Q: The target is an NAD(P)-binding domain-containing protein from Mesangiospermae.

Target sequence: MAPSTVLVTGAGGRTGQLVYKKLKERVDQYVARGLVRTEESMEKIGGADDVFVGDIRDIASIVPAIQGIDALVILTSAVPKMKPGFDPSKGGRPEFFFEDGAYPEQVDWIGQKNQIDSAKAAGVKQIVLVGSMGGTNPNHPLNSIGNANILVWKRKAEQYLADSGIPYTIIRYIYGNL

Starting binder: DNSIDIRIIAVELKNGKIYLIFIFKDPKTGKIAVIIERNGKQVKLFRYKLSDPRYKEDMIKDIKEELKKLEKEQ

A model of the two together, with the target as the first chain:
């Protein structure tokens, strides 16, 4: 039985690096690919020939990584930043923001949609989407981060996947990991 | 500051209450802070230093103890 080719997107992030590494360790079962957004991230995870640089917000940039895969693992998510001047050691709440064009609507919705659409066009056999706990509650406190409704957008992508006709699994872990 | 590493964790306790836990690590200053929040308001603040080899163990212990206390409060 030939091993399954699996693409992990978001392979430069905390969870993505772990998943990519674990797949690389199981060569009898998997051929691993990683998608990272920058050359810097590629170097950080070893720079192997199975790592691609692409931006999920630009569907053309991710097509080379998706061609020929059997399964797609979507771990991409918008990353909040703090406004300058916050000193965590003094307590309080930082003012969170996202870089222009990198809000949850662009990353967690449009970016996930682009991955699903590209996977469908490429005949991908299954998609694993790592969601977050509480994705159906619009009043969940994670939605207040940057006033960006990240769980609302994540849920929209989950529904899009569910409606896609591609066999799928949505993994929701209790501890939400942005 | 874009150099500060931020981790945001949402925890739902058995009493149904949802808390956010912010973990801030500043590699330039070596300062670590954990802020536990409910409904936009700080409930608890813990401070650690990256130079303390036990900071991860202490942080995990402190967070678990605080969550147990919050779970029992009415």
């Amino acid at each position: 039985m030939a091993p399954s080719t699996v693409l992990v997107t978001g392979a430069g992030g905390r969870t993505g690096q772990l998943v990519y590494k674990k797949l690389k360790e199981r060569v009898d079962q998997y051929v691993a690919r990683g998608l990272v957004r920058t050359e810097e991230s590629m170097e950080k995870i070893g720079g192997a020939d199975d790592v691609f640089v692409g931006d999920i917000r630009d569907i053309a940039s991710i097509v080379p990584a998706i061609q020929g895969i059997d399964a797609l693992v979507i771990l991409t998510s918008a990353v909040p930043k703090m406004k300058p001047g916050f000193d965590p050691s003094k307590g309080g709440r930082p003012e969170f923001f996202f870089e222009d064009g990198a809000y949850p609507e662009q990353v967690d919705w449009i970016g996930q949609k682009n991955q699903i659409d590209s996977a469908k066009a490429a005949g991908v056999k299954q998609i694993v989407l790592v969601g977050s706990m509480g994705g159906t509650n619009p009043n969940h406190p994670l939605n207040s981060i940057g006033n960006a409704n990240i769980l609302v957008w994540k849920r929209k992508a989950e529904q899009y996947l569910a409606d896609s006709g591609i066999p799928y699994t949505i993994i929701r872990y209790i501890y939400g990991n942005l | 500051d874009n150099s500060i590493d931020i981790r945001i964790i949402a925890v739902e306790l058995k009493n149904g209450k949802i808390y956010l836990i912010f973990i801030f690590k500043d590699p330039k200053t070596g300062k670590i802070a954990v802020i536990i929040e409910r409904n936009g308001k700080q409930v608890k603040l813990f401070r650690y230093k990256l130079s303390d080899p036990r900071y991860k163990e202490d942080m995990i212990k402190d967070i678990k103890e605080e969550l147990k206390k919050l779970e029992k409060e009415q």

A: Every structure and outcome here is computed, so effects on binding are presumably fair estimates, not measurements.

Q: Tell me if p.Arg7Gly, p.Phe24Ile and p.Ala33Pro together compromise binding.

A: Yes, severely, the predictions suggest, and no reliable binding pose emerges. Originally, binder Arg7 lies against target Arg14, Phe24 touches target Met82, Phe86, Pro88 and Pro94, and Ala33 meets Pro88. All three mutations fall in strands, which glycine and proline tend to destabilize, but their effects cannot be separated.

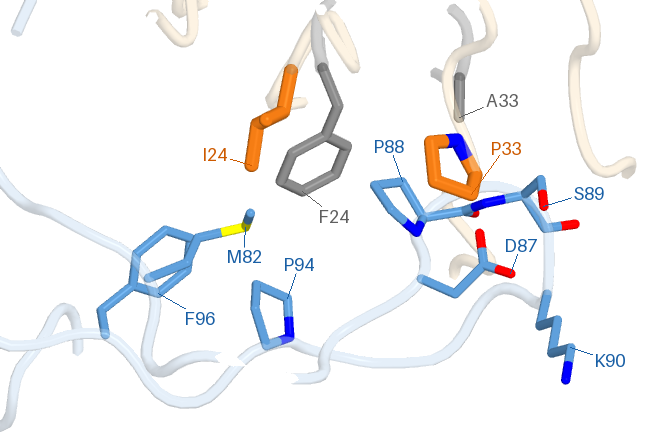
p.Phe24Ile and p.Ala33Pro, overlaid on the earlier pose near target Met82, Pro88 and Pro94, with old side chains gray, new ones orange and target residues blue. Dashes in these pictures mark polar contacts in a single prediction; the description keeps to bonds found in a majority of the models.

Q: Is p.Ala10Leu bad news for binding?

A: Yes, very bad news in the prediction. Ala10, in the binder's first strand, rests against Leu142 in a target helix. With leucine there is no trustworthy pose, perhaps because the larger side chain lacks room.

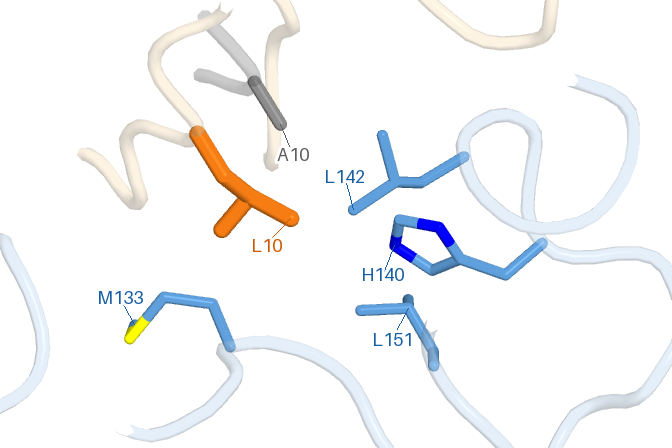
p.Ala10Leu beside target Met133, His140, Leu142 and Leu151.

Q: Would the binder bind better or worse after p.Ile6Phe, p.Lys25Ile and p.Glu37Asp?

A: Neither; predicted binding is similar, so the starting design stays. Binder loop residue 6 keeps target Phe96 but trades Met82 for Pro80. Strand residue 25 has no lasting target contact either way. Asp37 retains the salt bridge to target Arg93 but loses the packing against it. Opposing effects could be cancelling.

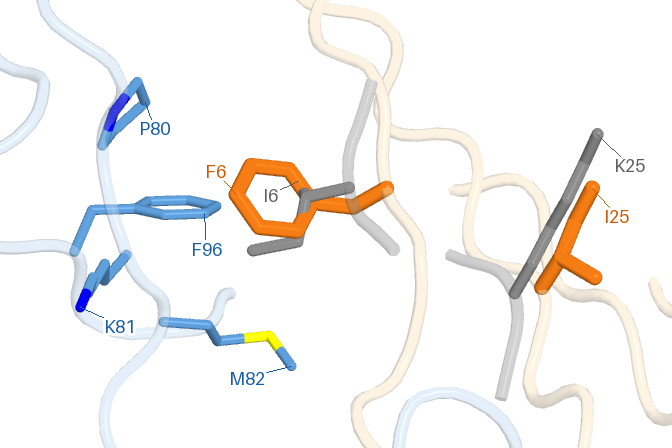
p.Ile6Phe and p.Lys25Ile, with target Pro80, Met82 and Phe96.

Q: After p.Ala10Ile, how well does the binder bind?

A: Probably far less well. Alanine's contact with target Leu142 gives way to a complex that cannot be modelled with confidence. Isoleucine generally suits strands, so its bulk is the likelier problem.

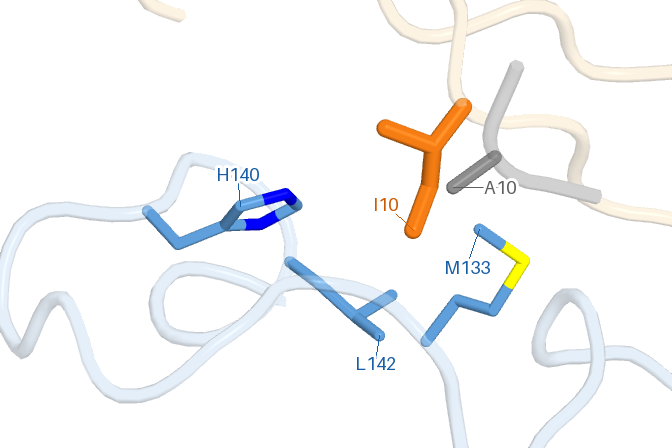
p.Ala10Ile near target Met133, His140 and Leu142.

Q: Tell me if p.Glu37Asp alone compromises binding.

A: It doesn't; it strengthens predicted binding and gives the best design so far. In the binder's third strand, the shorter acid keeps both the packing and the salt bridge with target Arg93.

Elsewhere, binder Ser3 gains contact with target Lys81 and Phe97, and Ile4 forms a backbone hydrogen bond with Met82. Binder Asp5 loses its salt bridge to target Arg14, Phe24 leaves Pro94, and Ala33 eases off Pro88. The benefit may come from this resettling.

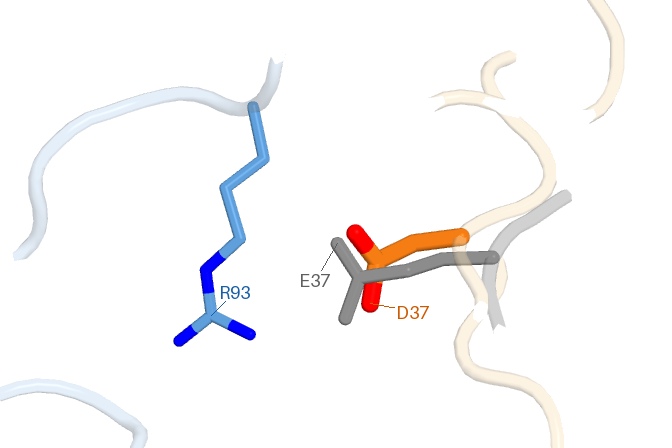
p.Glu37Asp beside target Arg93.

Q: Are p.Arg7Trp, p.Phe24Leu and p.Lys28Glu bad news for binding?

A: Yes, binding is predicted to weaken. Binder Trp7 lies against target Arg14 without arginine's charge repulsion, but Leu24 trades target Pro88 for Pro94, and reversing the charge at loop position 28 removes a salt bridge to target Asp87. The recent contacts of binder Ser3 and Ile4 also go, while Asp5 regains Arg14. No single mutation can be blamed.

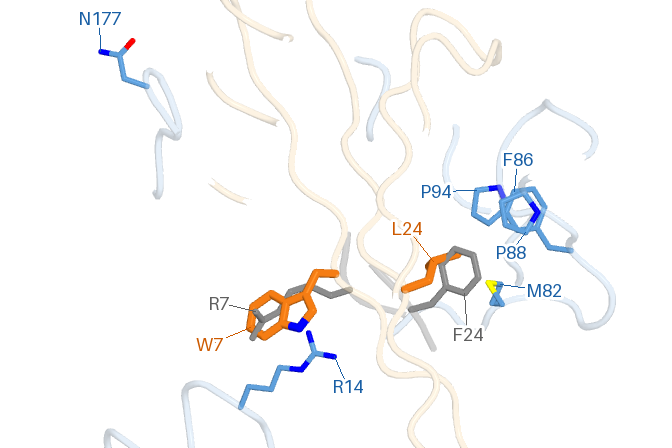
p.Phe24Leu and p.Arg7Trp, with target Arg14, Met82, Phe86, Pro88 and Pro94.

Q: Would binding be better or worse after p.Ala10Glu?

A: Far worse, according to the prediction, with no dependable pose. Glutamate puts a long, charged side chain where the binder's methyl group meets hydrophobic target Leu142, so both size and charge may count against it.

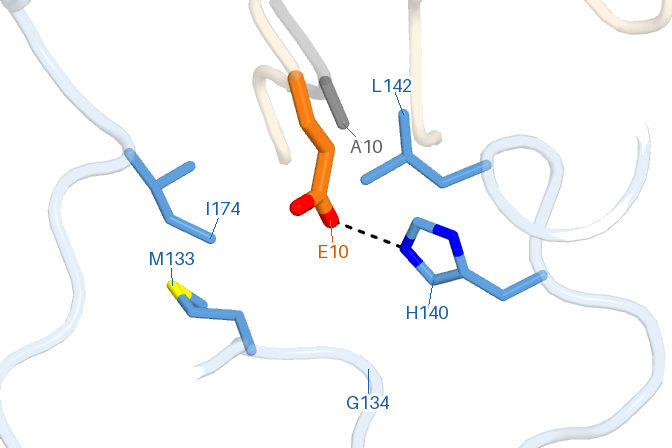
p.Ala10Glu among target Met133, His140, Leu142 and Ile174.

Q: After p.Leu45Val, how well does the binder bind?

A: Probably much less well. Leu45, in the binder's fourth strand, reaches target Pro88, and the shorter valine does not. Binder Ser3 and Ile4 again lose their recent contacts, despite gains such as a backbone hydrogen bond from Ile8 to target Gly176. The drop may reflect this wider shift as well as the missing contact.

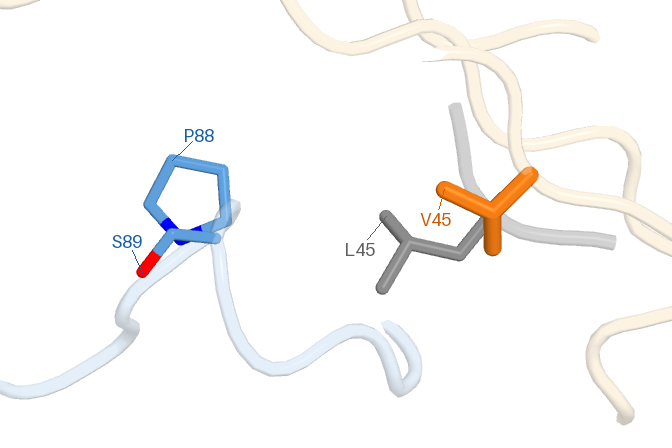
p.Leu45Val near target Pro88 and Ser89.

Q: Tell me if p.Ala10Asp compromises binding.

A: Yes, predicted binding is weaker, though a pose survives. Binder Asp10 keeps alanine's contact with target Leu142 and adds packing and a hydrogen bond with His140, while binder Ile6 loses a backbone hydrogen bond to target Asn177. Aspartate may be short enough to fit yet pay a price for partly burying its charge.

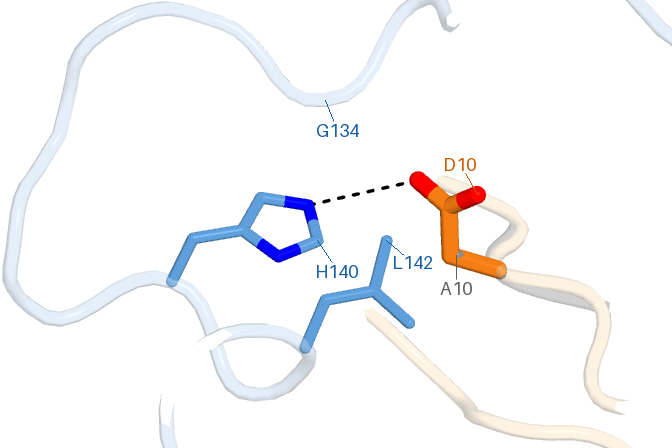
p.Ala10Asp beside target Gly134, His140 and Leu142.

Q: Is p.Ile6Ala bad news for binding?

A: No, the prediction is good news, and this becomes the best design so far, retaining Asp37. In the binder's opening loop, alanine still touches target Met82 and Phe96, although the backbone hydrogen bond to Asn177 goes. A methyl group seems sufficient for this hydrophobic patch, but the contacts don't explain the gain.

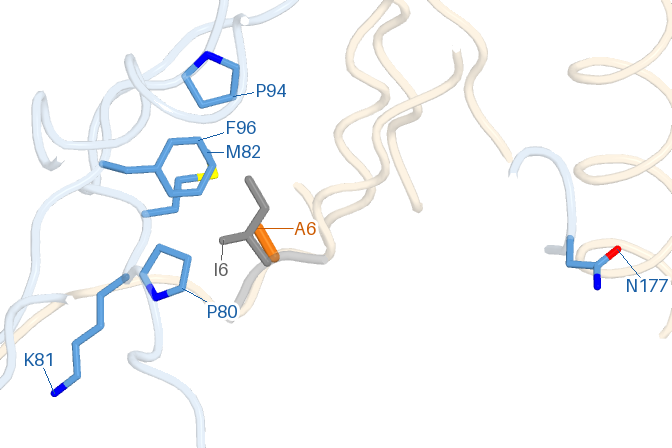
p.Ile6Ala with target Met82, Phe96 and Asn177.

Q: Would binding be better or worse after p.Phe24Tyr?

A: Neither; it is expected to be similar, and Phe24 stays. In the binder's second strand, tyrosine keeps target Met82 but loses Phe86 and Pro88, and binder Asp26 also leaves Pro88. The contacts don't show why these losses cost so little.

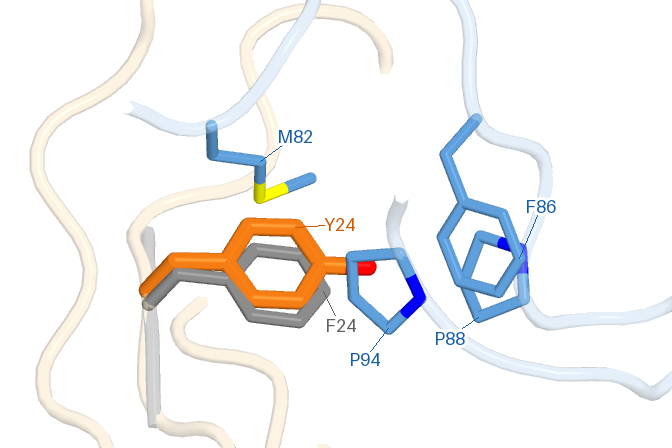
p.Phe24Tyr near target Met82, Phe86, Pro88 and Pro94.

Q: After p.Ile4Val, p.Ala33Glu and p.Ile35Leu, how well does the binder bind?

A: Probably less well. Binder Val4 keeps its hold on target Met82 and adds Pro84. In the third strand, Leu35 keeps target Phe86 and adds Arg93, while residue 33 only grazes Pro88, before and after. Binder Asp26 and Gln42 lose packing with target Pro88 and Gly92, respectively. Those losses, or the poorly engaged charge of Glu33, might be responsible.

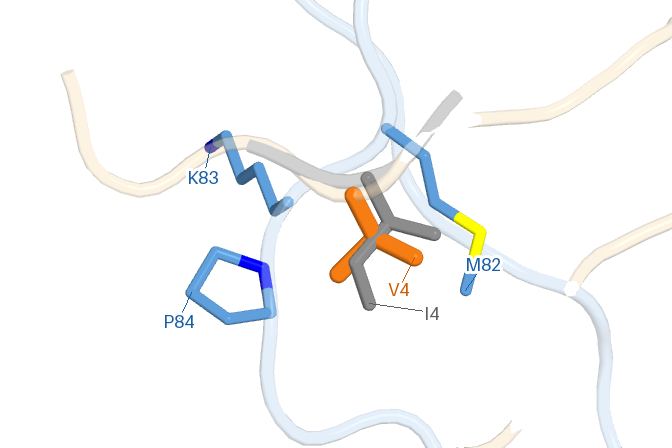
p.Ile4Val beside target Met82, Lys83 and Pro84.

Q: Tell me if p.Phe22Tyr compromises binding.

A: No, predicted binding is intact but no better, so Phe22 stays. This ring on the binder's second strand meets target Arg93, Pro94, Phe96 and Ile145. Tyrosine keeps all but Ile145, which suggests that the ring does the work and the hydroxyl adds little.

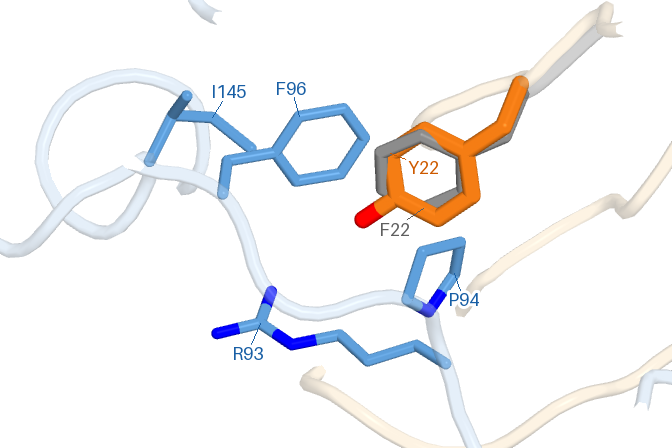
p.Phe22Tyr among target Arg93, Pro94, Phe96 and Ile145.

Q: Are p.Ala10Ser, p.Glu12Asp and p.Leu45Val bad news for binding?

A: No, predicted binding improves, and all three enter the best design so far. Binder Ser10 keeps target Leu142 and gains a backbone-to-backbone hydrogen bond with Tyr175. Further along that strand, Glu12 only brushes Tyr175, whereas Asp12 hydrogen-bonds to target His140. Binder Arg7 and Ile8 also gain target Gly176 and Tyr175, respectively.

Val45 again loses target Pro88, and binder Asp37 now touches Arg93 without a salt bridge. A better-seated first strand may outweigh these losses. Neither p.Ala10Ser nor p.Glu12Asp can be credited separately, and since p.Leu45Val fares so poorly alone, its effect may depend on context.

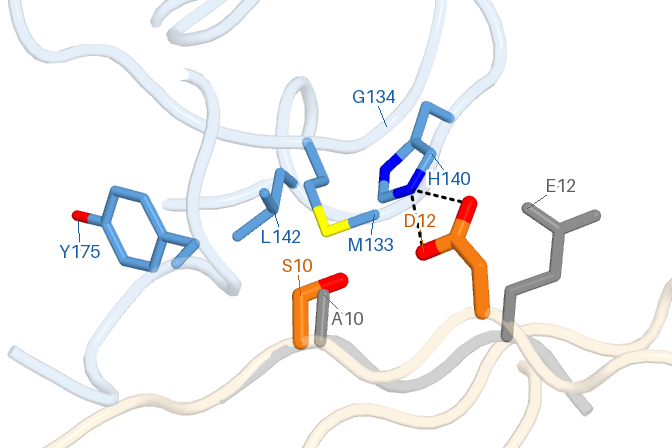
p.Ala10Ser and p.Glu12Asp with target His140, Leu142 and Tyr175.

Q: Would binding be better or worse after p.Asp1Glu, p.Ile8Val and p.Ser10Asn?

A: Worse, as modelled. At the binder's N-terminus, Glu1 loses aspartate's salt bridge to target Lys81, along with its unfavorable closeness to Glu99. Val8 keeps target Phe96, Ile145 and Tyr175 but no longer reaches Pro80. Asn10 keeps Leu142 and adds His140, but bonds to the Tyr175 backbone through its side chain instead of its own backbone. Any of these could contribute.

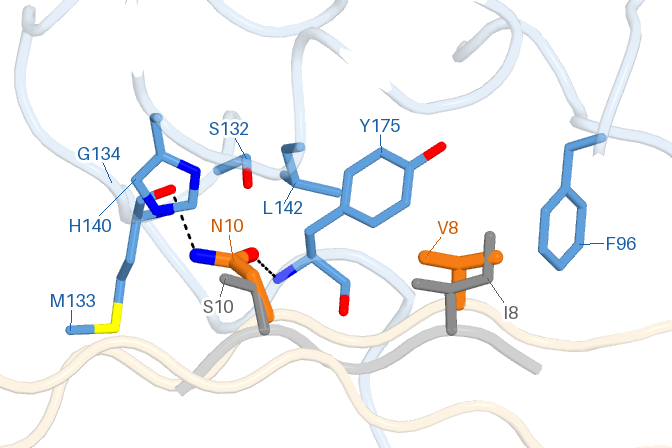
p.Ile8Val and p.Ser10Asn with target Phe96, His140, Leu142 and Tyr175.

Q: After p.Ala6Gly, p.Asp37Asn and p.Gln42Asn, how well does the binder bind?

A: Probably far less well. Without alanine's methyl group, binder Gly6 hardly reaches target Met82 and Phe96. Neutral Asn37 only skims target Arg93. In the fourth strand, Gln42 hydrogen-bonds to the target backbone at Pro88 and Gly92 and touches Gly91, whereas the shorter asparagine keeps only the Gly92 bond. All three sites loosen, so the cause may be shared.

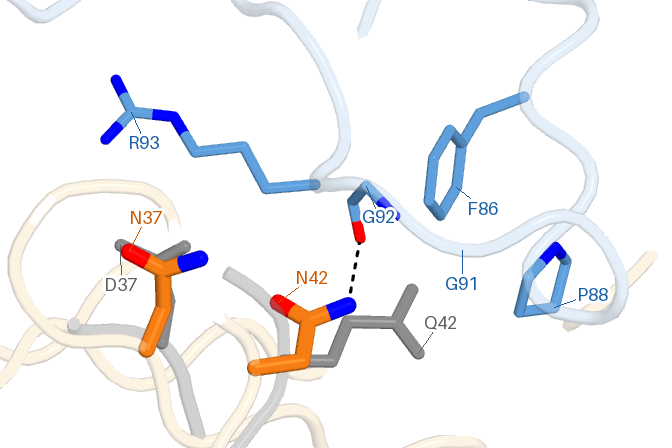
p.Gln42Asn and p.Asp37Asn near target Pro88, Gly91, Gly92 and Arg93.

Q: Tell me if p.Ile8Phe compromises binding.

A: Yes, predicted binding falls sharply. The ring keeps target Pro80, Phe96 and Ile145 but trades Tyr175 for Leu142, and neighboring binder Arg7 loses its hydrogen bond to the target's Gly176 backbone. The extra bulk may push the first strand away from that loop.

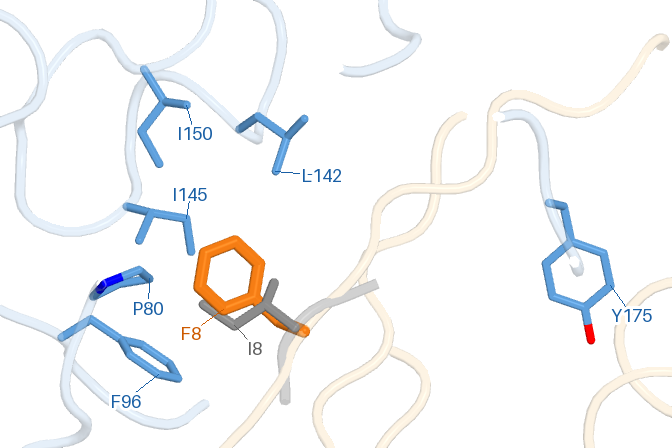
p.Ile8Phe among target Pro80, Phe96, Leu142, Ile145 and Tyr175.

Q: Which design is best overall?

A: The one carrying p.Ile6Ala, p.Ala10Ser, p.Glu12Asp, p.Glu37Asp and p.Leu45Val. It is predicted to bind far better than the starting design, with a confidently modelled interface.

Its sequence: DNSIDARIISVDLKNGKIYLIFIFKDPKTGKIAVIIDRNGKQVKVFRYKLSDPRYKEDMIKDIKEELKKLEKEQ

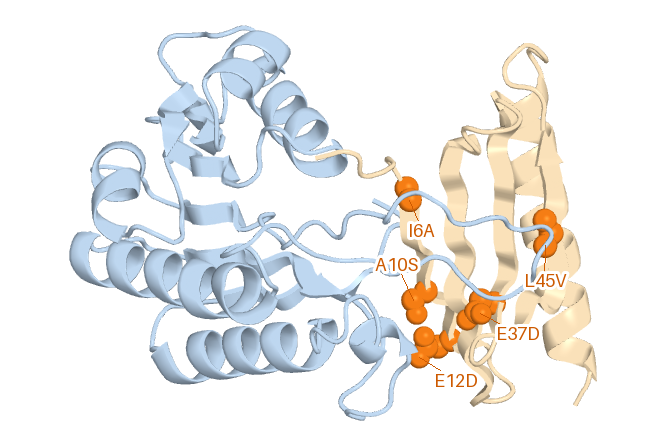
The whole final complex, with the target pale blue, the binder pale orange and side chains that differ from the start as orange spheres.

Q: What does this target want from a binder?

A: The predictions favor hydrophobic side chains against its loops, edged with hydrogen bonds. Binder Ile8 and an aromatic ring at 22 cover target Phe96 and its surroundings, a ring at 24 meets Met82, and Ile18 and Leu20 lie against Pro141. Alanine does better than isoleucine at binder position 6. Position 10, beside target Leu142, favors a small residue, alanine or serine.

Among polar contacts, the best design pairs binder Asp1 with target Lys81, Asp12 with His140 and Asp37 with Arg93, while Gln42 reaches the backbone of Pro88 and Gly92. Binder residues 4 and 10 form backbone bonds with target Met82 and Tyr175.

The predictions argue against bulk or negative charge at binder position 10, phenylalanine at 8, and shortening Leu45 on its own. Glycine at 6 or 7, proline at 33 and asparagine at 37 or 42 are also suspect, though they appear only in combination.